# Substitutions in a minibinder against a serine hydrolase family protein

The target is a serine hydrolase family protein.

Target sequence: MKKQVLFIHSAGPQGNRQGSSGLIDHLQEQLGEAYHVLSPGMPDPDYALWKAQIVNEIKALDGEVLLVGHSLGGSILLKHLSEEDGQLTVSGLFLIAAPYWGKDDDWQNEEYALSDSFVSKLPQLPNLFLYHSLHDPVVPFAHAQHYAKQLPEAVTRVYEGDDHYFREGLPELVDDIKRI

Starting binder: MKSKRKVYTMYELGEEAFRELAEEILAENGLEIDEDKPYIVEYEGKKVYIDPEEGFIFILERR

Predicted complex (target, then binder):
Amino acid sequence: MKKQVLFIHSAGPQGNRQGSSGLIDHLQEQLGEAYHVLSPGMPDPDYALWKAQIVNEIKALDGEVLLVGHSLGGSILLKHLSEEDGQLTVSGLFLIAAPYWGKDDDWQNEEYALSDSFVSKLPQLPNLFLYHSLHDPVVPFAHAQHYAKQLPEAVTRVYEGDDHYFREGLPELVDDIKRI
Amino acid sequence: MKSKRKVYTMYELGEEAFRELAEEILAENGLEIDEDKPYIVEYEGKKVYIDPEEGFIFILERR
């Protein structure tokens, strides 16, 4: 039985090493045949549409699942999990360069913002990881600090560089997944 | 700082213990704490990012 990984990509174009494409390719290659990586193509950014598709993808999955979200995909996954009834067993949640909506004038959208009580509404998340570069030119590092403040149980991996897309891969993500 | 932790926060340690840890790390690098700026320094063989204003100390990953 292959372990199941659902990857929700970043906003914007995908493919030809754009958006999440390079990161997904690296993840698939490095995880190998022991894992089934699903990376559905998402519609134009809209919380309700992305949530609906996430719900449909999850319905096709059995038992335990690993959830990976890149940039907007990370924000939406976390918000979705804070709104569900807790039927899904999530073995790991991996948020990569995810914006924290509502605390940055450039990142204001009520549809993506988490409620003040979101932490208490999350399911059990035994393995929660955050990945962010100090000099990310797309999503400022302060956004990762906002998540870390609310989610003290998370393992927060911080990189000195400026990578947002991780087009050449993220080896620590592979290692973190394999240790679950 | 010998644990497997990647982050230390003021919110978990409390203001006094956090400040003592940050001051200890900075003093080993010949620095004094300035509440208005973050630091990247060496400590116990690792790179450490210290943000005194926001109350974070992160152990940086190698890239």

Every structure and outcome described here is a computed prediction, not a laboratory measurement.

## 1. Ala17Glu/Arg19Tyr

What happens when Ala17Glu/Arg19Tyr changes two residues in the binder's first helix, neither in steady contact with the target?

Predicted binding is essentially unchanged. The new side chains also stay off the interface, which probably explains why. The starting design remains the parent, the best design so far and the basis of the next mutant.

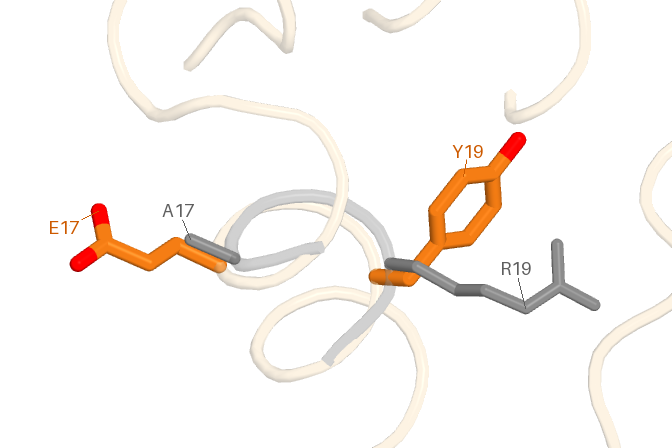
Ala17Glu/Arg19Tyr, with old side chains in gray and new ones in orange; target residues, blue in other close-ups, are too distant to appear. In every panel, a dashed line is a polar contact in that particular model; some don't hold up in repeat predictions, and the text doesn't count them.

## 2. Asp51Leu/Phe58Tyr/Arg63Ser

On the binder's fourth strand, Phe58 rests against target Phe141, Gln145, Thr156 and Val158. Binder Asp51 hydrogen-bonds to the same Gln145, and the terminal Arg63 touches target Tyr159. How does Asp51Leu/Phe58Tyr/Arg63Ser fare?

This mutant is predicted to bind more weakly and cannot be placed reliably on the target. Leucine cannot keep the aspartate's hydrogen bond, but any of the three substitutions could be responsible.

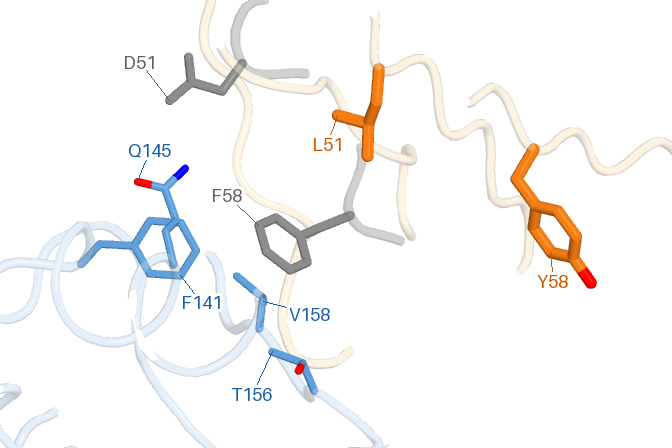
Phe58Tyr and Asp51Leu, overlaid on the parent's pose, beside target Phe141, Gln145, Thr156 and Val158.

## 3. Ile40Leu/Phe56His

Binder Ile40, on the second strand, touches target Leu134, while Phe56, on the fourth, lies against Gln145, Ala148 and Lys149 of a target helix. What does Ile40Leu/Phe56His do?

The predicted effect is neutral, and the parent stays. Leu40 keeps the Leu134 contact and reaches target Glu160. His56 touches only Gln145, but hydrogen-bonds to it, perhaps offsetting the lost packing. Binder Tyr11 also shifts from target Lys149 to Pro152.

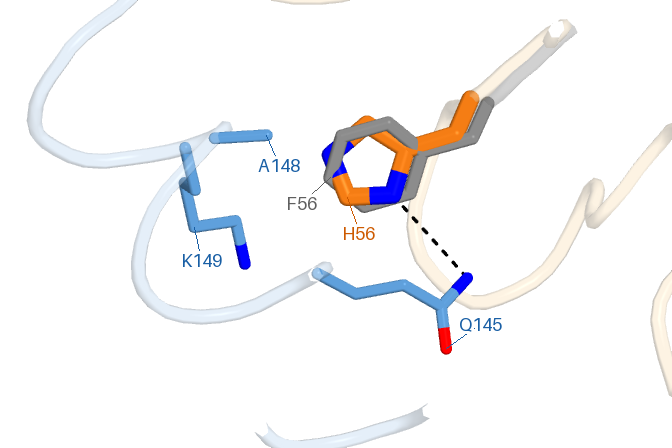
Phe56His with target Gln145, Ala148 and Lys149.

## 4. Ile57Leu/Phe58Tyr/Arg63Glu

Binder Ile57 has no steady target partner, whereas Phe58 meets the patch around target Phe141 and Arg63 meets target Tyr159. Does Ile57Leu/Phe58Tyr/Arg63Glu help or hurt?

Predicted binding is reduced, and no dependable complex emerges. As in mutant 2, Tyr58 comes with the loss of Arg63, so their effects cannot be separated.

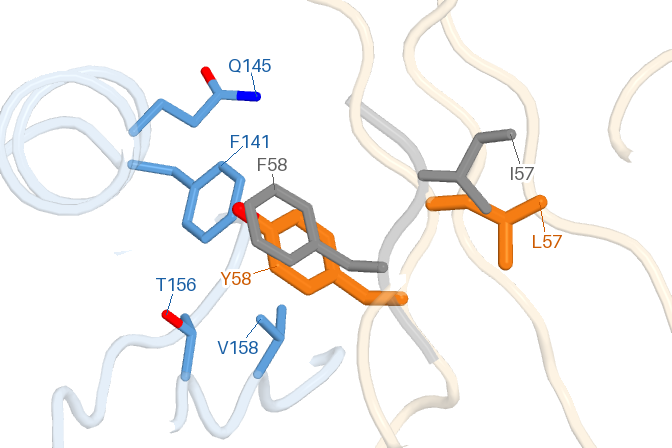
Phe58Tyr and Ile57Leu with target Phe141, Gln145, Thr156 and Val158.

## 5. Pro38Val/Phe58Tyr

What if the same substitution facing target Phe141 is paired with one at a binder loop residue outside the interface, as in Pro38Val/Phe58Tyr?

The pair is predicted to diminish binding, leaving the binder's position uncertain. Arg63 is intact here, so suspicion falls on Tyr58, whose hydroxyl may fit poorly in this partly nonpolar patch. Losing the proline could also loosen its loop.

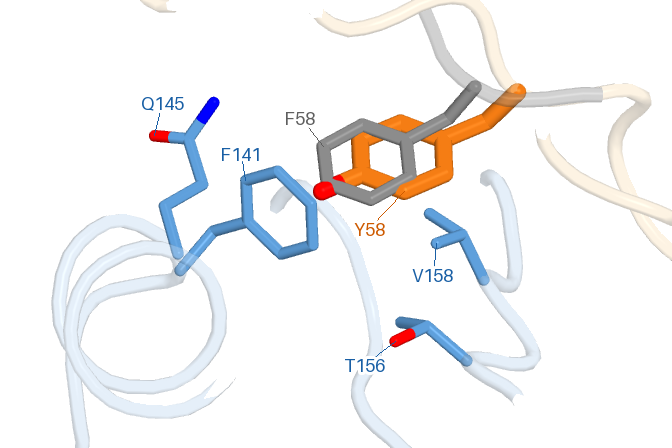
Phe58Tyr among target Phe141, Gln145, Thr156 and Val158.

## 6. Phe56Val/Leu60Lys

Binder Phe56 covers part of the target helix, and Leu60, in the final loop, nestles against target Leu134 and Val158. What follows from Phe56Val/Leu60Lys?

The predicted effect is negative, with no trustworthy model of the new contacts. Valine offers the helix less surface, and lysine would bring a charge between two hydrophobic side chains; either could be costly.

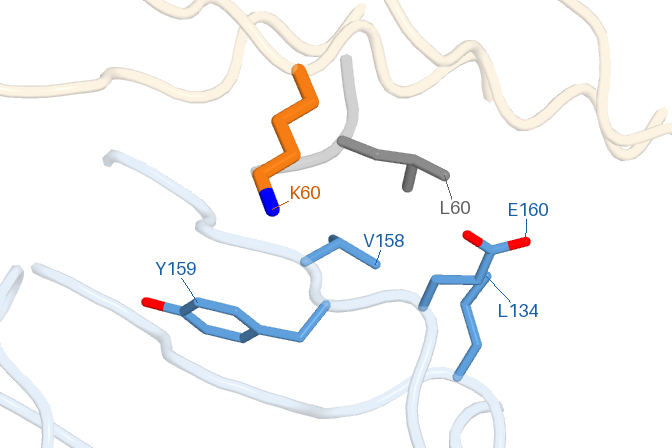
Leu60Lys, superimposed on the parent's pose, with target Leu134, Val158, Tyr159 and Glu160.

## 7. Asp51Lys/Arg63Met

Asp51Lys/Arg63Met replaces the binder's third-strand hydrogen-bond partner for target Gln145 and its terminal contact with target Tyr159. How does the interface respond?

Weaker binding is predicted, and the bound arrangement is unresolved. Lysine's side chain cannot accept a hydrogen bond as aspartate's can, which may matter, although the methionine could contribute too.

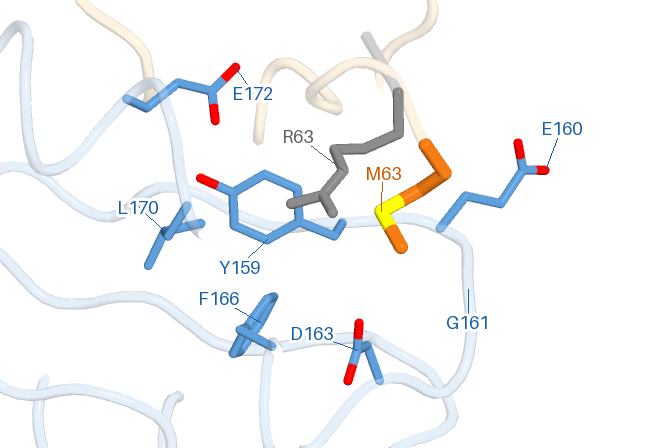
Arg63Met with nearby target residues, including Tyr159, Glu160, Phe166 and Glu172.

## 8. Ile40His/Phe56Lys

Binder Ile40 contacts target Leu134, and Phe56 contacts target Gln145, Ala148 and Lys149. What comes of making both more polar with Ile40His/Phe56Lys?

These substitutions are predicted to diminish binding. The new contacts cannot be read with confidence, but Lys56 might be repelled by target Lys149, and histidine may suit Leu134 less well than isoleucine or leucine does.

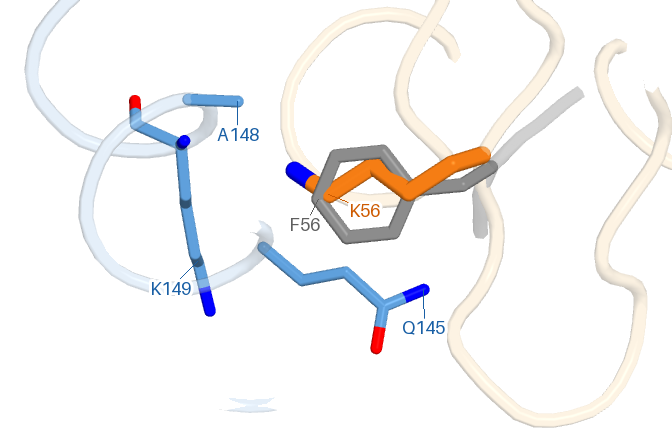
Phe56Lys beside target Gln145, Ala148 and Lys149.

## 9. Lys6Trp/Tyr49Lys/Phe58Val

Binder Lys6 sits in a loop near the similarly charged target Arg157. Tyr49, on the binder's third strand, touches target Leu134 and shares target Phe141 with Phe58. What is the effect of Lys6Trp/Tyr49Lys/Phe58Val?

Predicted binding is reduced, and the mutant finds no convincing placement. Removing two aromatic rings from around Phe141 is a plausible cause. Whatever Trp6 does cannot be distinguished here.

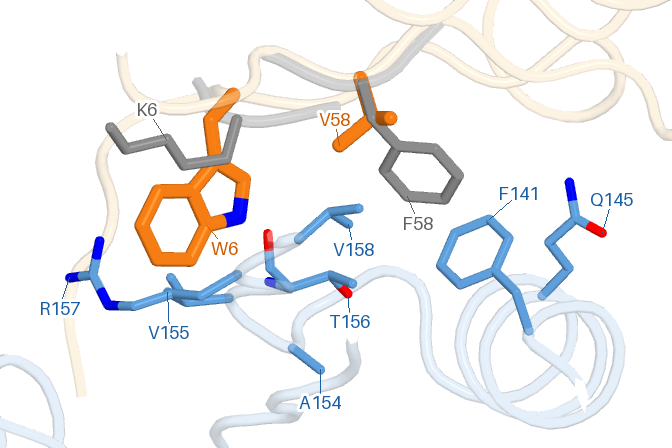
Lys6Trp and Phe58Val, laid over the parent's pose, with target Phe141, Gln145 and Ala154 through Val158.

## 10. Phe58Tyr/Leu60Phe

Binder Phe58 and Leu60 both touch target Val158, and Leu60 also meets target Leu134. How does enlarging both through Phe58Tyr/Leu60Phe turn out?

The mutant is predicted to bind more weakly, with an uncertain geometry. Tyr58 is again a suspect, and a rigid ring at position 60 may crowd a site that accommodates leucine.

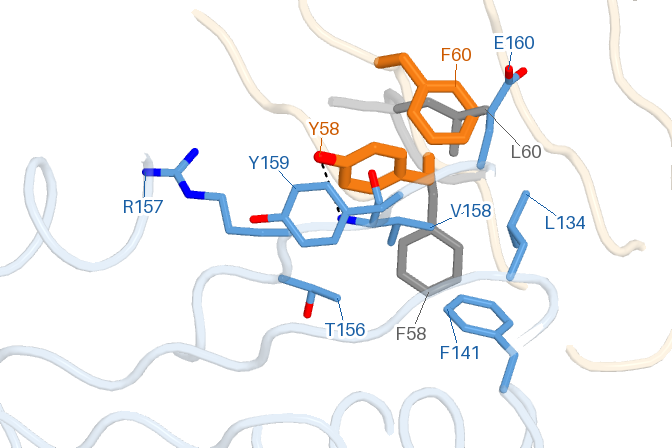
Phe58Tyr/Leu60Phe with target Leu134, Phe141 and Thr156 through Glu160.

## 11. Ile40Lys/Glu61Gln

Binder Glu61 lies along a target strand, forming a salt bridge with Arg157 and a backbone hydrogen bond with Val158, and touching Tyr159. It is also near the negative target Glu172, while binder Ile40 touches target Leu134. What does Ile40Lys/Glu61Gln bring?

Its predicted effect is negative, and the contacts are unclear. Glutamine would ease any repulsion from Glu172 but give up the salt bridge. That loss, or a charge beside Leu134, may outweigh the relief.

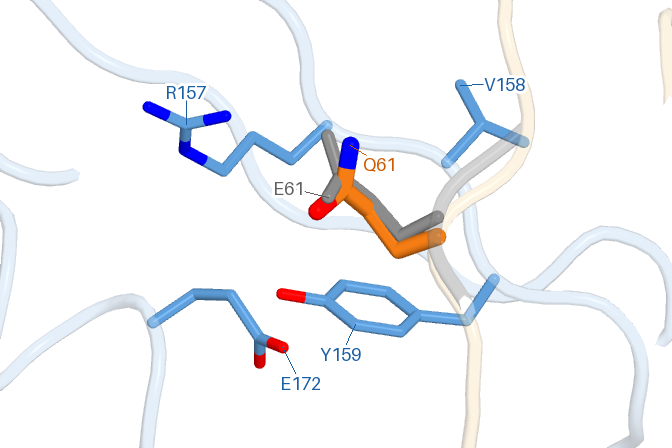
Glu61Gln with target Arg157, Val158, Tyr159 and Glu172.

## 12. Tyr11Asp/Lys46Glu

The binder's loop residue Tyr11 leans on target Lys149, whereas Lys46, on its third strand, has no lasting target contact. What happens with Tyr11Asp/Lys46Glu?

Predicted binding is improved, and this mutant becomes the parent. Asp11 only grazes Lys149 and Glu46 stays off the interface, so direct contacts do not explain the gain. A more negative binder may be better attracted to target Lys149 and Arg157 from a distance.

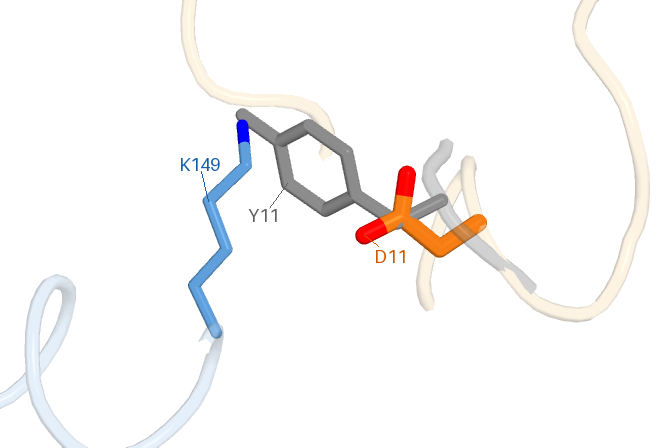
Tyr11Asp and target Lys149.

## 13. Phe56Gly/Phe58Asp

Together, binder Phe56 and Phe58 span the target helix from Phe141 to Lys149 and reach target Thr156 and Val158. How does Phe56Gly/Phe58Asp compare with the new parent?

It is predicted to bind far more weakly, without a credible bound structure. Glycine removes one side chain entirely, and aspartate replaces the other ring with a charge, probably dismantling the interface's hydrophobic center.

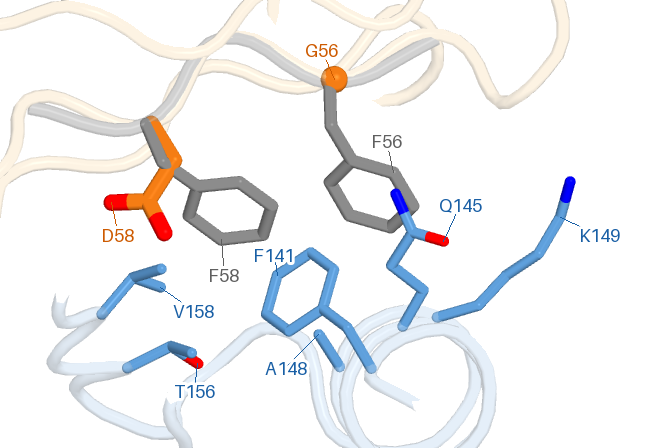
Phe56Gly/Phe58Asp, overlaid on the parent's pose, with target Phe141, Gln145, Ala148, Lys149, Thr156 and Val158.

## 14. Lys47Asn/Phe58His

Lys47, on the binder's third strand, forms a salt bridge with target Glu160, and Phe58 contacts target Phe141, Gln145, Thr156 and Val158. Where does Lys47Asn/Phe58His lead?

Predicted binding is reduced. Asn47 loses the salt bridge and hardly reaches Glu160. His58 keeps Phe141 and Val158 and hydrogen-bonds to Gln145, but no longer packs against Gln145 or Thr156. The new bond apparently cannot repay the combined losses.

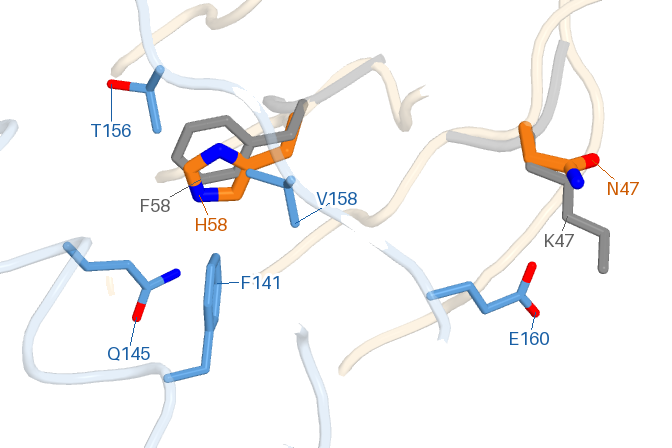
Lys47Asn/Phe58His with target Phe141, Gln145, Thr156, Val158 and Glu160.

## 15. Phe58Leu/Leu60Phe

Binder Phe58 faces target Phe141 and Leu60 faces target Leu134, with target Val158 touching both. What if they trade side chains in Phe58Leu/Leu60Phe?

The swap is predicted to diminish binding greatly, and the binder has no well-defined position. Its composition is identical, which suggests that the shape at each site matters beyond overall hydrophobicity.

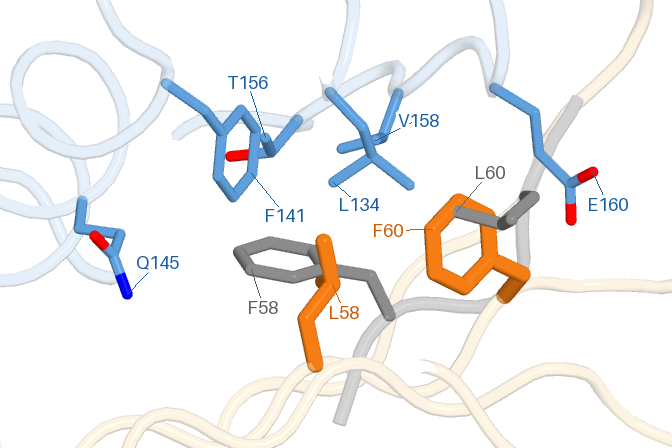
Phe58Leu/Leu60Phe with target Leu134, Phe141, Gln145, Thr156, Val158 and Glu160.

## 16. Arg5Pro/Lys6Trp/Pro38Lys

In the binder's loops, Lys6 lies near the positive target Arg157, while Arg5 and Pro38 make no steady target contact. How does Arg5Pro/Lys6Trp/Pro38Lys fare?

This mutant is predicted to bind more tightly, and all three substitutions pass into the parent. Trp6 lies across target Ala154, Val155 and Thr156 and hydrogen-bonds to the Ala154 backbone. Elsewhere, binder Glu54 gains a backbone hydrogen bond to target Lys149, and binder Lys47 loses its packing against target Glu160.

Trp6 is the likeliest contributor, exchanging repulsion for contact, though it is not tested alone. In mutant 9, the accompanying substitutions may have masked its benefit.

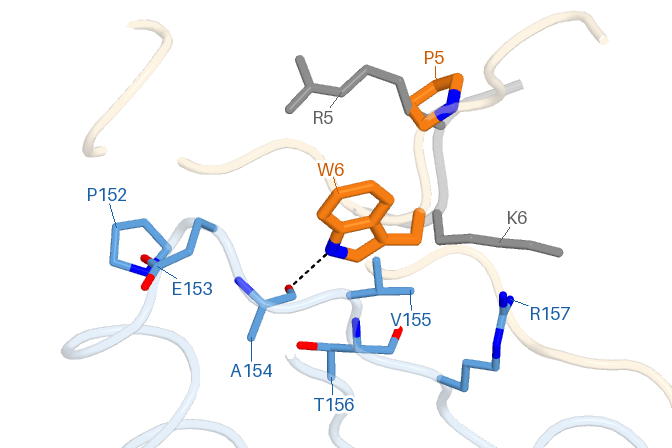
Lys6Trp and Arg5Pro beside target Pro152 through Arg157.

## 17. Phe58Trp/Arg63Tyr

Binder Phe58 bridges the target's helix (Phe141, Gln145) and strand (Thr156, Val158), and Arg63 touches target Tyr159. What does Phe58Trp/Arg63Tyr do?

The pair is predicted to boost binding and is carried forward. Trp58 keeps the phenylalanine's partners, reaches target Ala148 and hydrogen-bonds to Gln145. Tyr63 makes no steady contact, and binder Glu54 exchanges its backbone hydrogen bond to target Lys149 for a salt bridge.

The indole ring plausibly supplies a hydrogen bond, as histidine does, while extending the packing. A contribution from Tyr63 cannot be excluded.

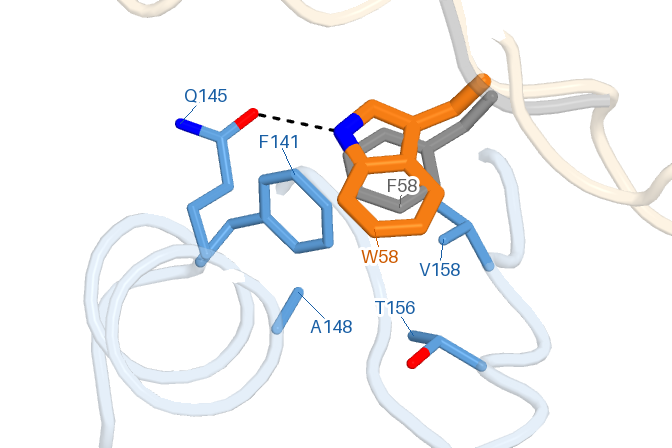
Phe58Trp with target Phe141, Gln145, Ala148, Thr156 and Val158.

## 18. Tyr49Trp/Trp58Tyr/Tyr63Glu

Binder Tyr49 touches target Leu134 and Phe141, Trp58 spans the target's helix and strand, and Tyr63 has no regular partner. What results from Tyr49Trp/Trp58Tyr/Tyr63Glu?

The predicted effect is strongly negative, with no reliable picture of the complex, so the parent stands. Tyr58 probably forfeits the indole's fit, and Trp49 may be too bulky beside Phe141.

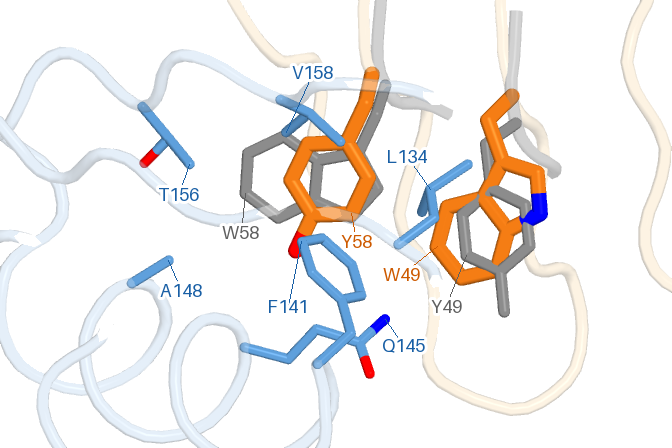
Trp58Tyr and Tyr49Trp with target Leu134, Phe141, Gln145, Ala148, Thr156 and Val158.

## The final design and what the target wants

The best design is mutant 17: MKSKPWVYTMDELGEEAFRELAEEILAENGLEIDEDKKYIVEYEGEKVYIDPEEGFIWILERY

It carries Arg5Pro/Lys6Trp/Tyr11Asp/Pro38Lys/Lys46Glu/Phe58Trp/Arg63Tyr. Its interface is modelled with confidence, and it is predicted to bind far more tightly than the starting design.

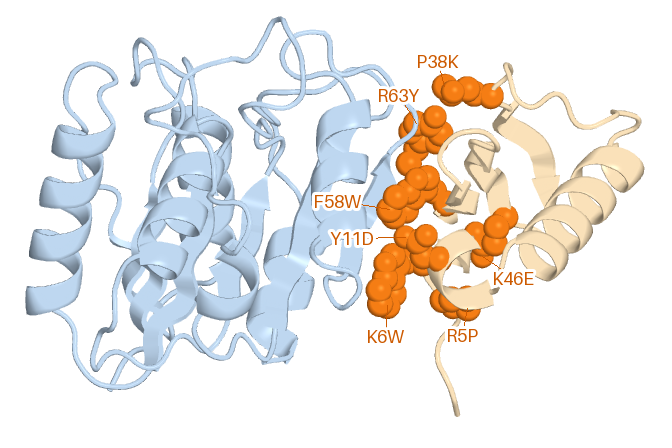
The final complex, with the target in pale blue, the binder in pale orange and the substituted side chains as orange spheres.

Because every mutant combines substitutions, preferences at single positions are inferences. The predictions favor tryptophan at binder position 58, spanning the target's helix and strand and hydrogen-bonding to Gln145, with phenylalanine also workable. They favor another tryptophan at position 6, against target Ala154 through Thr156. Around these, they support keeping aromatic Tyr49 and aliphatic Leu60, with isoleucine or leucine at 40, all beside target Leu134, and a phenylalanine or histidine ring at 56 against the helix.

The favored design also pairs binder Asp51 with target Gln145, and binder Lys47, Glu54 and Glu61 with the oppositely charged target Glu160, Lys149 and Arg157, respectively. Acidic residues at binder positions 11 and 46 may help indirectly, while the Arg63 contact appears dispensable.

The predictions disfavor every tested combination that puts tyrosine, histidine, leucine, valine or aspartate at binder position 58. They likewise argue against lysine at 40, 49, 56 or 60, phenylalanine at 60, small residues at 56, and giving up the polar contacts of Lys47, Asp51 or Glu61.